The target is the Impact N-terminal domain-containing protein from a Marinimicrobia bacterium.

Target sequence: MNLVTPSQSWSFSFKVKQSRFISYLRQCETGSDFKSWLSQLRKDHYDASHICWAYRIQDGSQLEHHSSDAGEPSGTAGQPILKAMKQINLVQCGLAVARYFGGTKLGKRGLIDAYGTAARNVIDQTTLIEWVRKERYLITCPIQYYGDLSRALLQTGGKILDDQSSNDLKWIVEIKTGMISDLIKIVRTVTKGEGDLDRV

Starting minibinder: MSPEERRAEIEARRAEIEARIDEIAAEMGELFREYVPLRLAELATGDSEELERLRAEREEKLQRNRELLEEMMRLNDELARLEQ

Predicted complex (target, then binder):
């Protein structure tokens, strides 16, 4: 199953039965990132009738997803937004929709359709890139292997997030989940069994 | 035409517009469901000819979605004028 994430922030606006809906899609690394972004949207749209939302964020091995109707009738806003995100396997992002009430009630079905339309159209206009689950490991070994292990890490597509080496090699690395067994084998081979990996 | 007949025509037109807007929203939802598999297949394929075919098919559905949205916007403008 291929997961995708937005490469840029994007917005989309449309009107139905005099209500205006403005949707926003933005990459978010954590739930805290999303909450900070939502706080800014609430400031920018202080006079919106509702700001409804959903997010999907991979945190370690768990996919965290939440949604909010933000005062709309239950199930009419957050769920249509989240459903659109799930249908395209969209992760590491949040989607928020500000609504300005236009004086005509849409009913529950109309709201579901409007929030779904807002979500689907901002997704369609955004450039999506493949996202793969990654994990972090602490690698330690004698320092003489630094050069060889650096080359080997590049071959796995792994990245050094933090180099804490001194008398010994000590790296925090990030690697795709599907490459972990390859990384383990390479570390053992290159370091002649003197290297260790610990999940962090 | 009598004032009563004119009011009935306006209300009938309002009802037509509202029904059409509901139909458009539903069709946009169906289009999204139709092109989601295409978008996912584009990300998975390594064949450049298959990629171009998938993109063309998805772009056709995106063009239909834009046409529906434009119609919805025109209908909302007409509805606002009828309420004046």

All structures and binding changes here are computed predictions, not lab measurements.

## Mutant 1: L43Q

The starting design is the first reference. Its L43, on helix 1, only grazes target V4 and L128. L43Q is predicted to diminish binding, and the mutant cannot be placed reliably on the target. Even this light contact may favor a hydrophobic side chain over a polar amide.

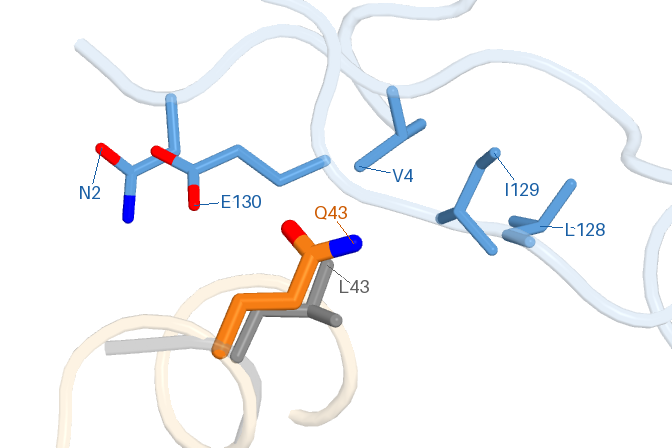
L43Q overlaid on the reference pose near target N2, V4, L128, I129 and E130, with the old side chain gray, the new one orange and target residues blue. These views use one predicted model apiece and draw its polar contacts as dashes; the description keeps to bonds found in a majority of the models.

## Mutant 2: Y35I + L40R

On helix 1, Y35 packs against and hydrogen-bonds to target D124, while L40 brushes target N2. Y35I + L40R is predicted to be harmful, leaving the binding mode uncertain. Isoleucine cannot make that hydrogen bond, and arginine brings charge near target I88, so either could be responsible.

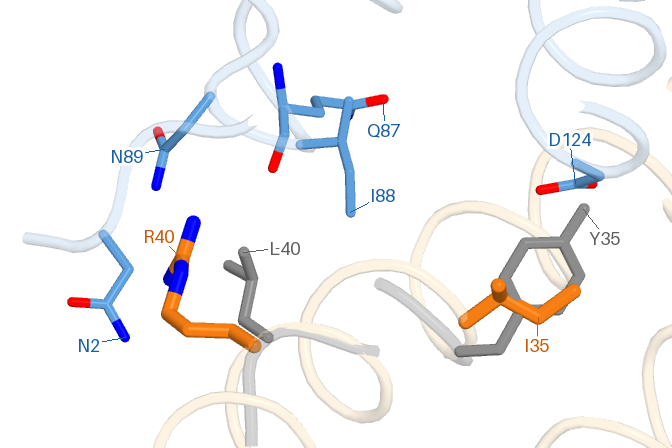
Y35I + L40R overlaid on the reference pose, with target N2, Q87, I88, N89 and D124.

## Mutant 3: G29R

G29, in helix 1, makes minimal contact with target R120. G29R is predicted to boost binding greatly and becomes the reference. The arginine forms a salt bridge with target D113, and binder M73 now packs against target F14. The likely reason for the gain is that a long, positive side chain reaches a carboxylate that glycine leaves unpaired.

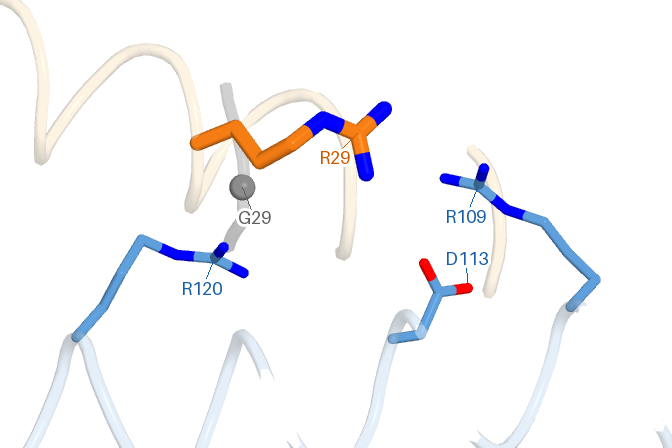
G29R with target R109, D113 and R120.

## Mutant 4: Y35R + L79E

Y35 rests against target D124, and L79, on helix 2, against target K17. Y35R + L79E is predicted to diminish binding sharply, and no dependable complex emerges. Both new charges look complementary on paper, but they may be poor substitutes for the packing of a ring and a leucine.

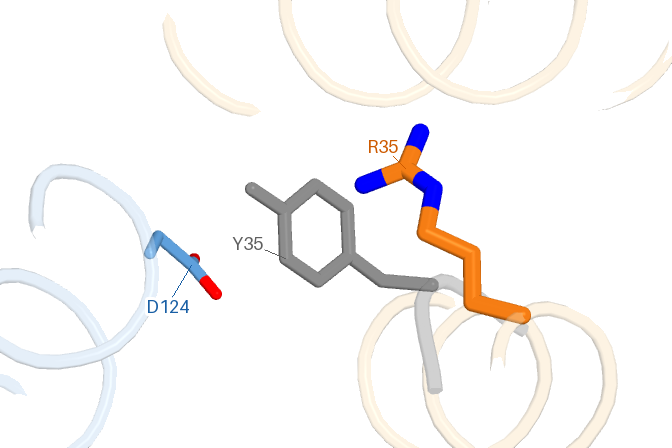
Y35R overlaid on the reference pose beside target D124.

## Mutant 5: L43F + L69Y

L43 contacts target I129, while L69, on helix 2, lies against target F12 and F14. Making both aromatic with L43F + L69Y is predicted to be very harmful. The mutant has no trustworthy placement. The rings may be too bulky for spaces that suit leucine, though this pair cannot tell us which matters more.

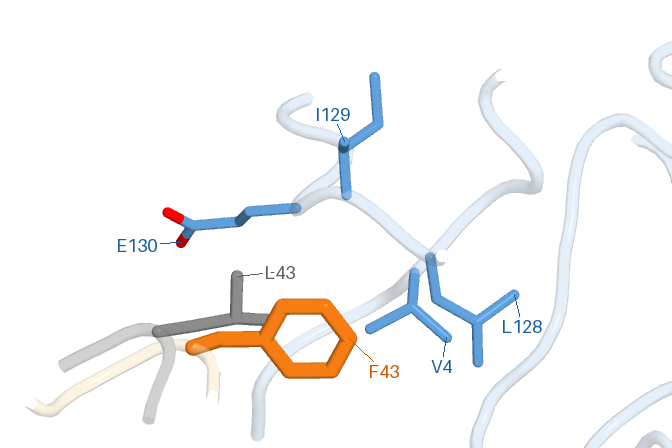
L43F with target V4, L128, I129 and E130.

## Mutant 6: V36Q + N76Q

V36, on helix 1, sits against target Q87 and I88, and N76, on helix 2, against target V16. V36Q + N76Q is predicted to diminish binding substantially, with the docking left unresolved. Both mutations put a longer polar side chain beside a hydrophobic target residue, which plausibly spoils the fit.

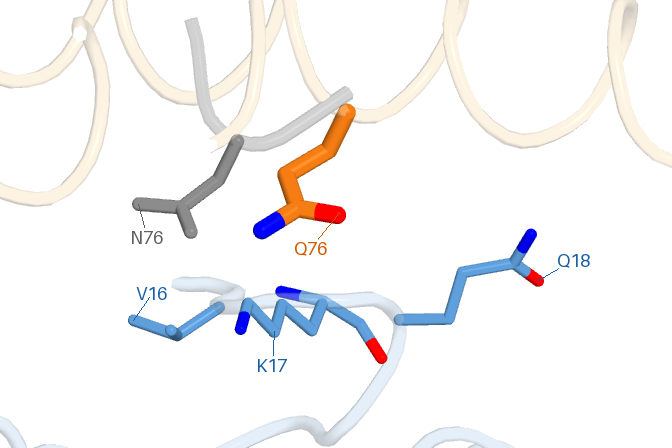
N76Q with target V16, K17 and Q18.

## Mutant 7: L69S

L69S changes only the leucine that meets target F12 and F14. It is predicted to be very harmful, and no reliable arrangement of the chains remains. Small, polar serine probably cannot cover these two rings on the target's strand, which points to L69 as a hydrophobic anchor.

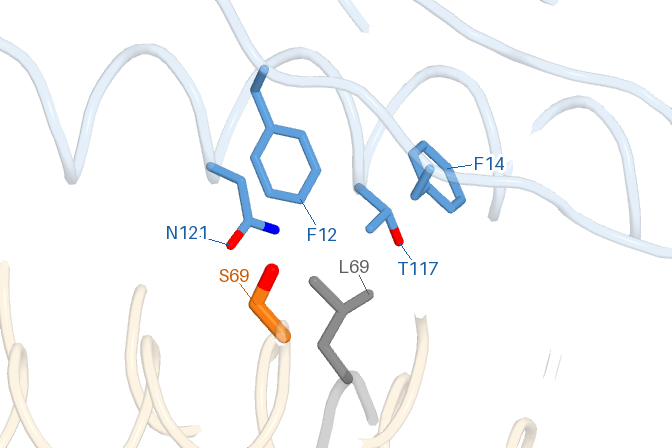
L69S with target F12, F14, T117 and N121.

## Mutant 8: R33A + L40F

On helix 1, R33 has no consistent target contact, and L40 just reaches target N2 and V4. R33A + L40F is predicted to boost binding, so both mutations join the reference. F40 packs against target N2, V4, I88 and N89, while A33 skims target Q87. A ring filling space that leucine leaves open is the likely explanation, but the alanine may also contribute.

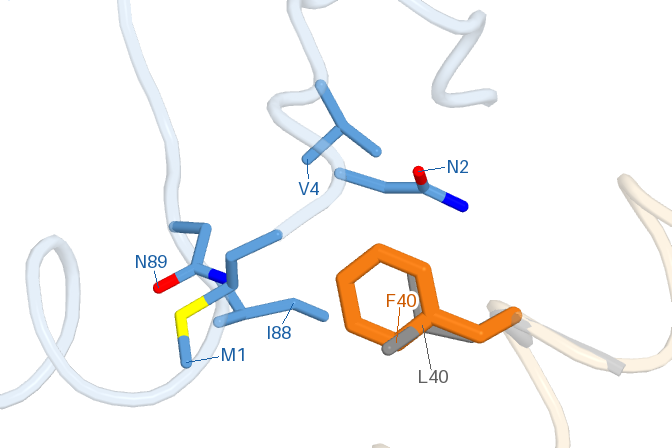
L40F with target M1, N2, V4, I88 and N89.

## Mutant 9: F32P + L43K

F32, on helix 1, nestles among target A84, Q87, R120, I123 and D124. L43 lightly touches target V4, L128, I129 and E130. F32P + L43K is predicted to diminish binding severely. The binder adopts a different pose, with P32 against target Q144 and K43 lacking a steady partner. Proline removes the ring and tends to disrupt helices, which could explain the move, although lysine's charge may add to it.

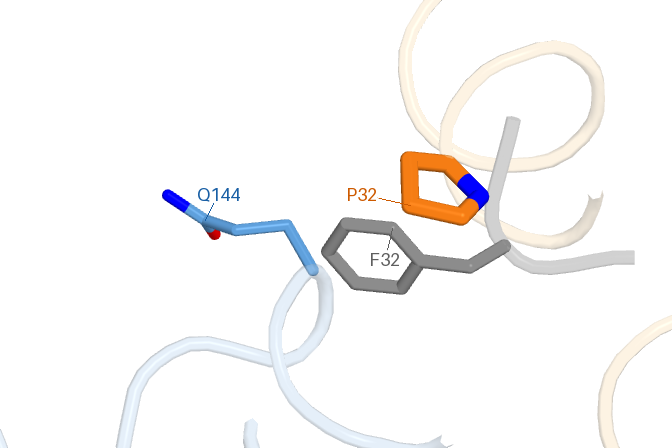
F32P near target Q144, with the old binder superimposed on the new pose.

## Mutant 10: V36S + N65Y

V36 packs against target I88, and N65, on helix 2, hydrogen-bonds to target N121. V36S + N65Y is predicted to be very harmful and yields no convincing complex. Serine offers less hydrophobic surface, while tyrosine is probably too long to preserve the hydrogen bond.

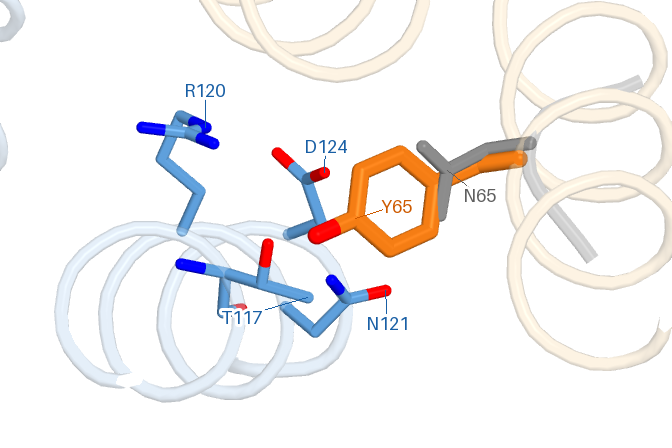
N65Y overlaid on the reference pose, with target T117, R120, N121 and D124.

## Mutant 11: L43F

Here L43F comes alone, replacing a leucine that grazes target V4, L128, I129 and E130. It is predicted to diminish binding. F43 actually packs against target V4, L128 and I129, so the contacts do not explain the loss. The drop is smaller than with L43F + L69Y, hinting that L69Y carries its own cost, though the references differ.

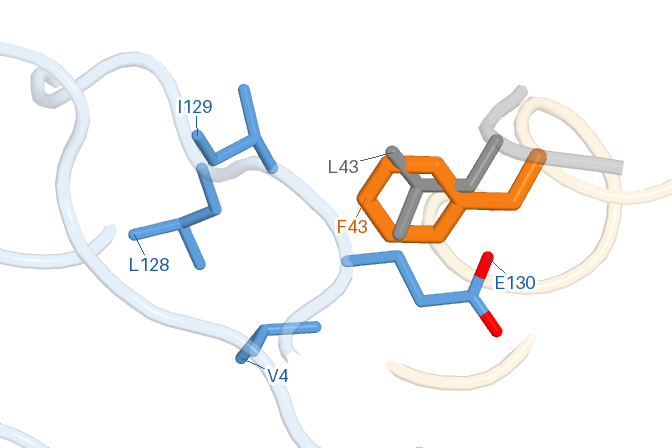
L43F beside target V4, L128, I129 and E130.

## Mutant 12: Y35K + F40Y

Y35 leans on target D124, and F40 on target N2, V4, I88 and N89. Y35K + F40Y is predicted to be highly harmful, and the binder's position becomes uncertain. Lysine gives up the ring at 35, while the hydroxyl added at 40 may be hard to bury. The two effects cannot be separated here.

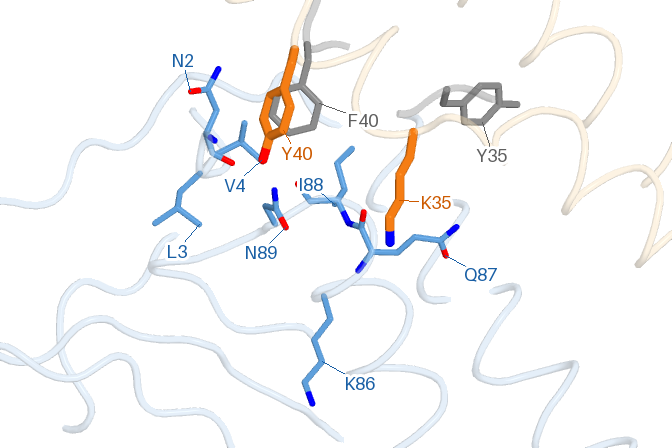
Y35K + F40Y overlaid on the reference pose, with target residues including N2, V4, Q87, I88 and N89.

## Mutant 13: M73D + N76W

On helix 2, M73 packs against target F14, and N76 brushes target V16 and K17. M73D + N76W is predicted to diminish binding. W76 packs against target V16 and K17, and binder F40 picks up target M1, but D73 has no stable contact. Binder L69 also loses target F14, and binder L79 loses target K17. Reduced hydrophobic cover of that phenylalanine may outweigh whatever the tryptophan adds.

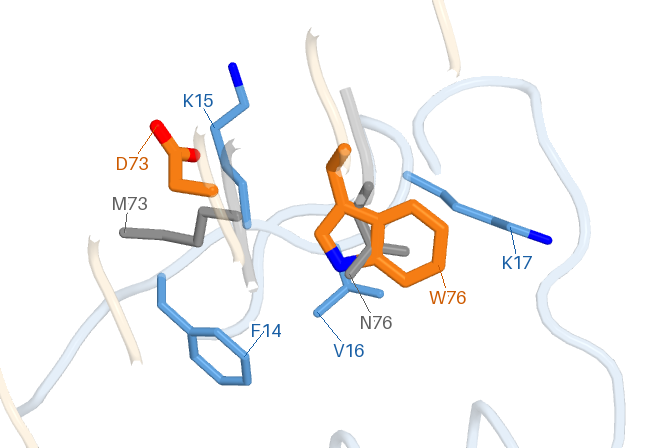
M73D + N76W with target F14, K15, V16 and K17.

## Mutant 14: D22Q + R58K

D22, on helix 1, lies near the similarly charged target D113, and R58, on helix 2, just reaches target D124. D22Q + R58K is predicted to be harmful. Neither new residue keeps a regular target contact. Removing a repulsion sounds useful, but the aspartate may also attract nearby target R109, and lysine has less reach than arginine.

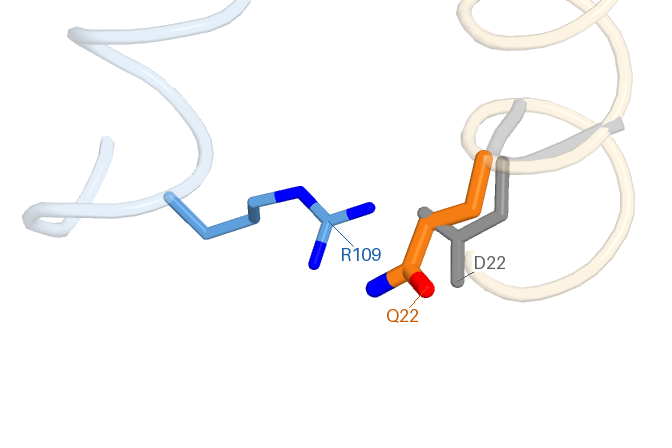
D22Q with target R109.

## Mutant 15: P37R + M72F

P37, in helix 1, has no lasting target contact, while M72, in helix 2, packs against target F14. P37R + M72F is predicted to be helpful and becomes the reference.

R37 does not engage the target either, and F72 only skims target F14, V16 and D113, so their own contacts do not explain the gain. Elsewhere, binder V36 gains target Q87, binder M73 gains target K15, and binder R39 shifts its hydrogen bond from the backbone of target I123 to that of L128. Binder R29 and F32 lose packing with target R120 and D124, respectively. Removing a proline may let helix 1 settle differently, but neither mutation is tested alone.

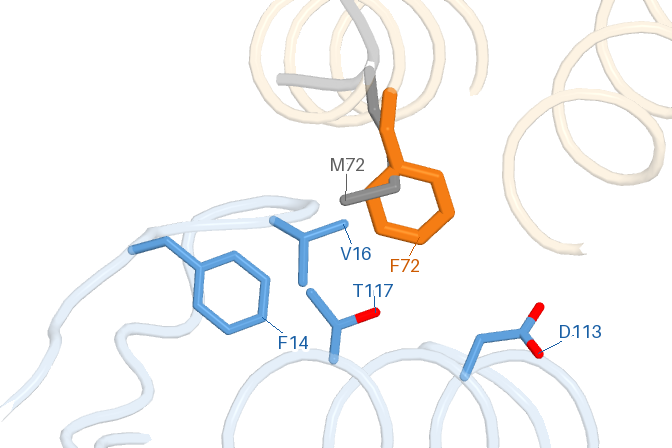
M72F with target F14, V16, D113 and T117.

## Mutant 16: F32N + D77E

F32 contacts target Q87, R120 and I123, while D77, on helix 2, hydrogen-bonds to the backbone of target K17. F32N + D77E is predicted to diminish binding steeply, leaving no credible docking. Asparagine probably cannot fill the ring's space, and glutamate's extra length may disturb the hydrogen bond.

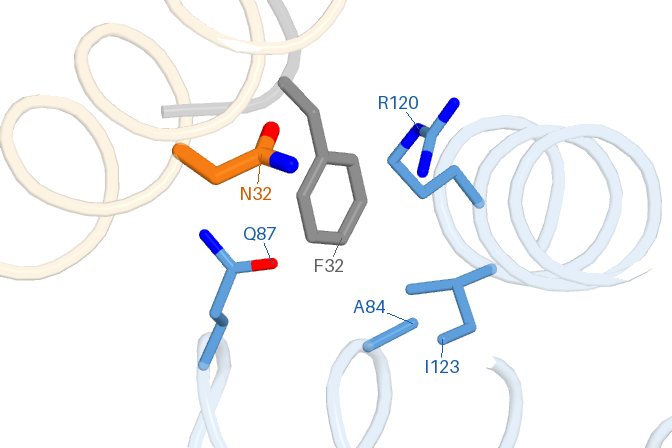
F32N overlaid on the reference pose, with target A84, Q87, R120 and I123.

## Mutant 17: L62R + N76D

On helix 2, L62 rests against target D124 and N76 against target V16. L62R + N76D is predicted to be very harmful, with no well-defined binding mode. Arginine might pair with the target's aspartate but sacrifices leucine's compact packing, and D76 puts a charge beside a valine. Either could account for the loss.

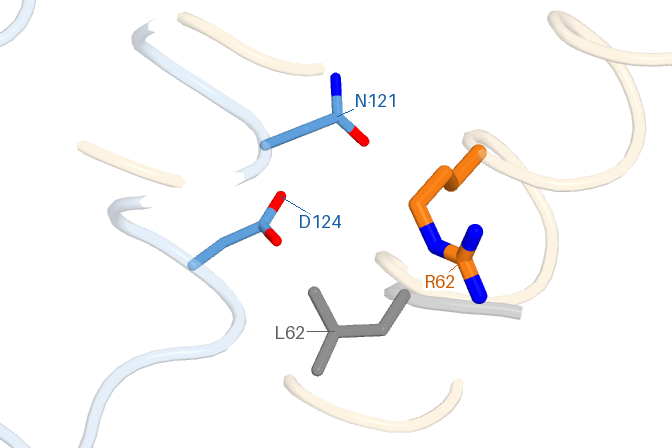
L62R overlaid on the reference pose, with target N121 and D124.

## What this target wants

The best design overall is mutant 15, which carries G29R + R33A + P37R + L40F + M72F and is predicted to bind far better than the start.

Final sequence: MSPEERRAEIEARRAEIEARIDEIAAEMRELFAEYVRLRFAELATGDSEELERLRAEREEKLQRNRELLEEFMRLNDELARLEQ

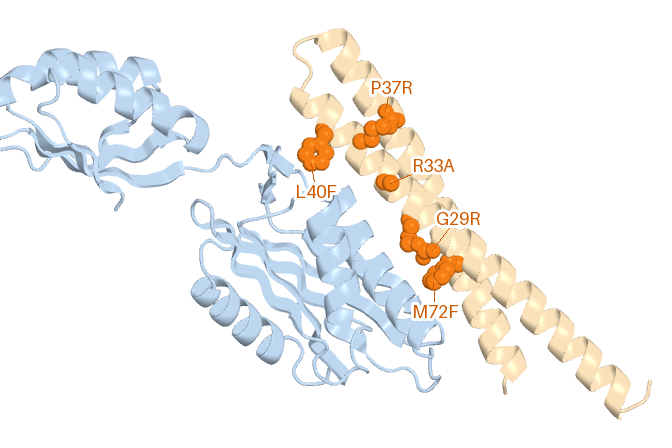
The final complex, with the target pale blue, the binder pale orange and side chains that differ from the start as orange spheres.

On binder helix 1, the predictions favor arginine at 29 to pair with target D113, the only gain traced to a single mutation. They also favor phenylalanine at 32 against target Q87, R120 and I123, tyrosine at 35 against target D124, and valine at 36 and phenylalanine at 40 around target I88. Binder R39 hydrogen-bonds to the target backbone, binder D22 forms a salt bridge with target R109, and leucine is preferred at 43.

On helix 2, they favor hydrophobic L69 and M73 over the target's F12 and F14 patch, L62 against target D124, and compact polar side chains at 65, 76 and 77, facing target N121, V16 and K17.

The predictions argue against trading packing residues for polar or charged ones, even beside an opposite charge, and against assuming that a larger ring always fits better. Many of these preferences rest on paired mutations, so the evidence is cleanest at binder positions 29, 43 and 69.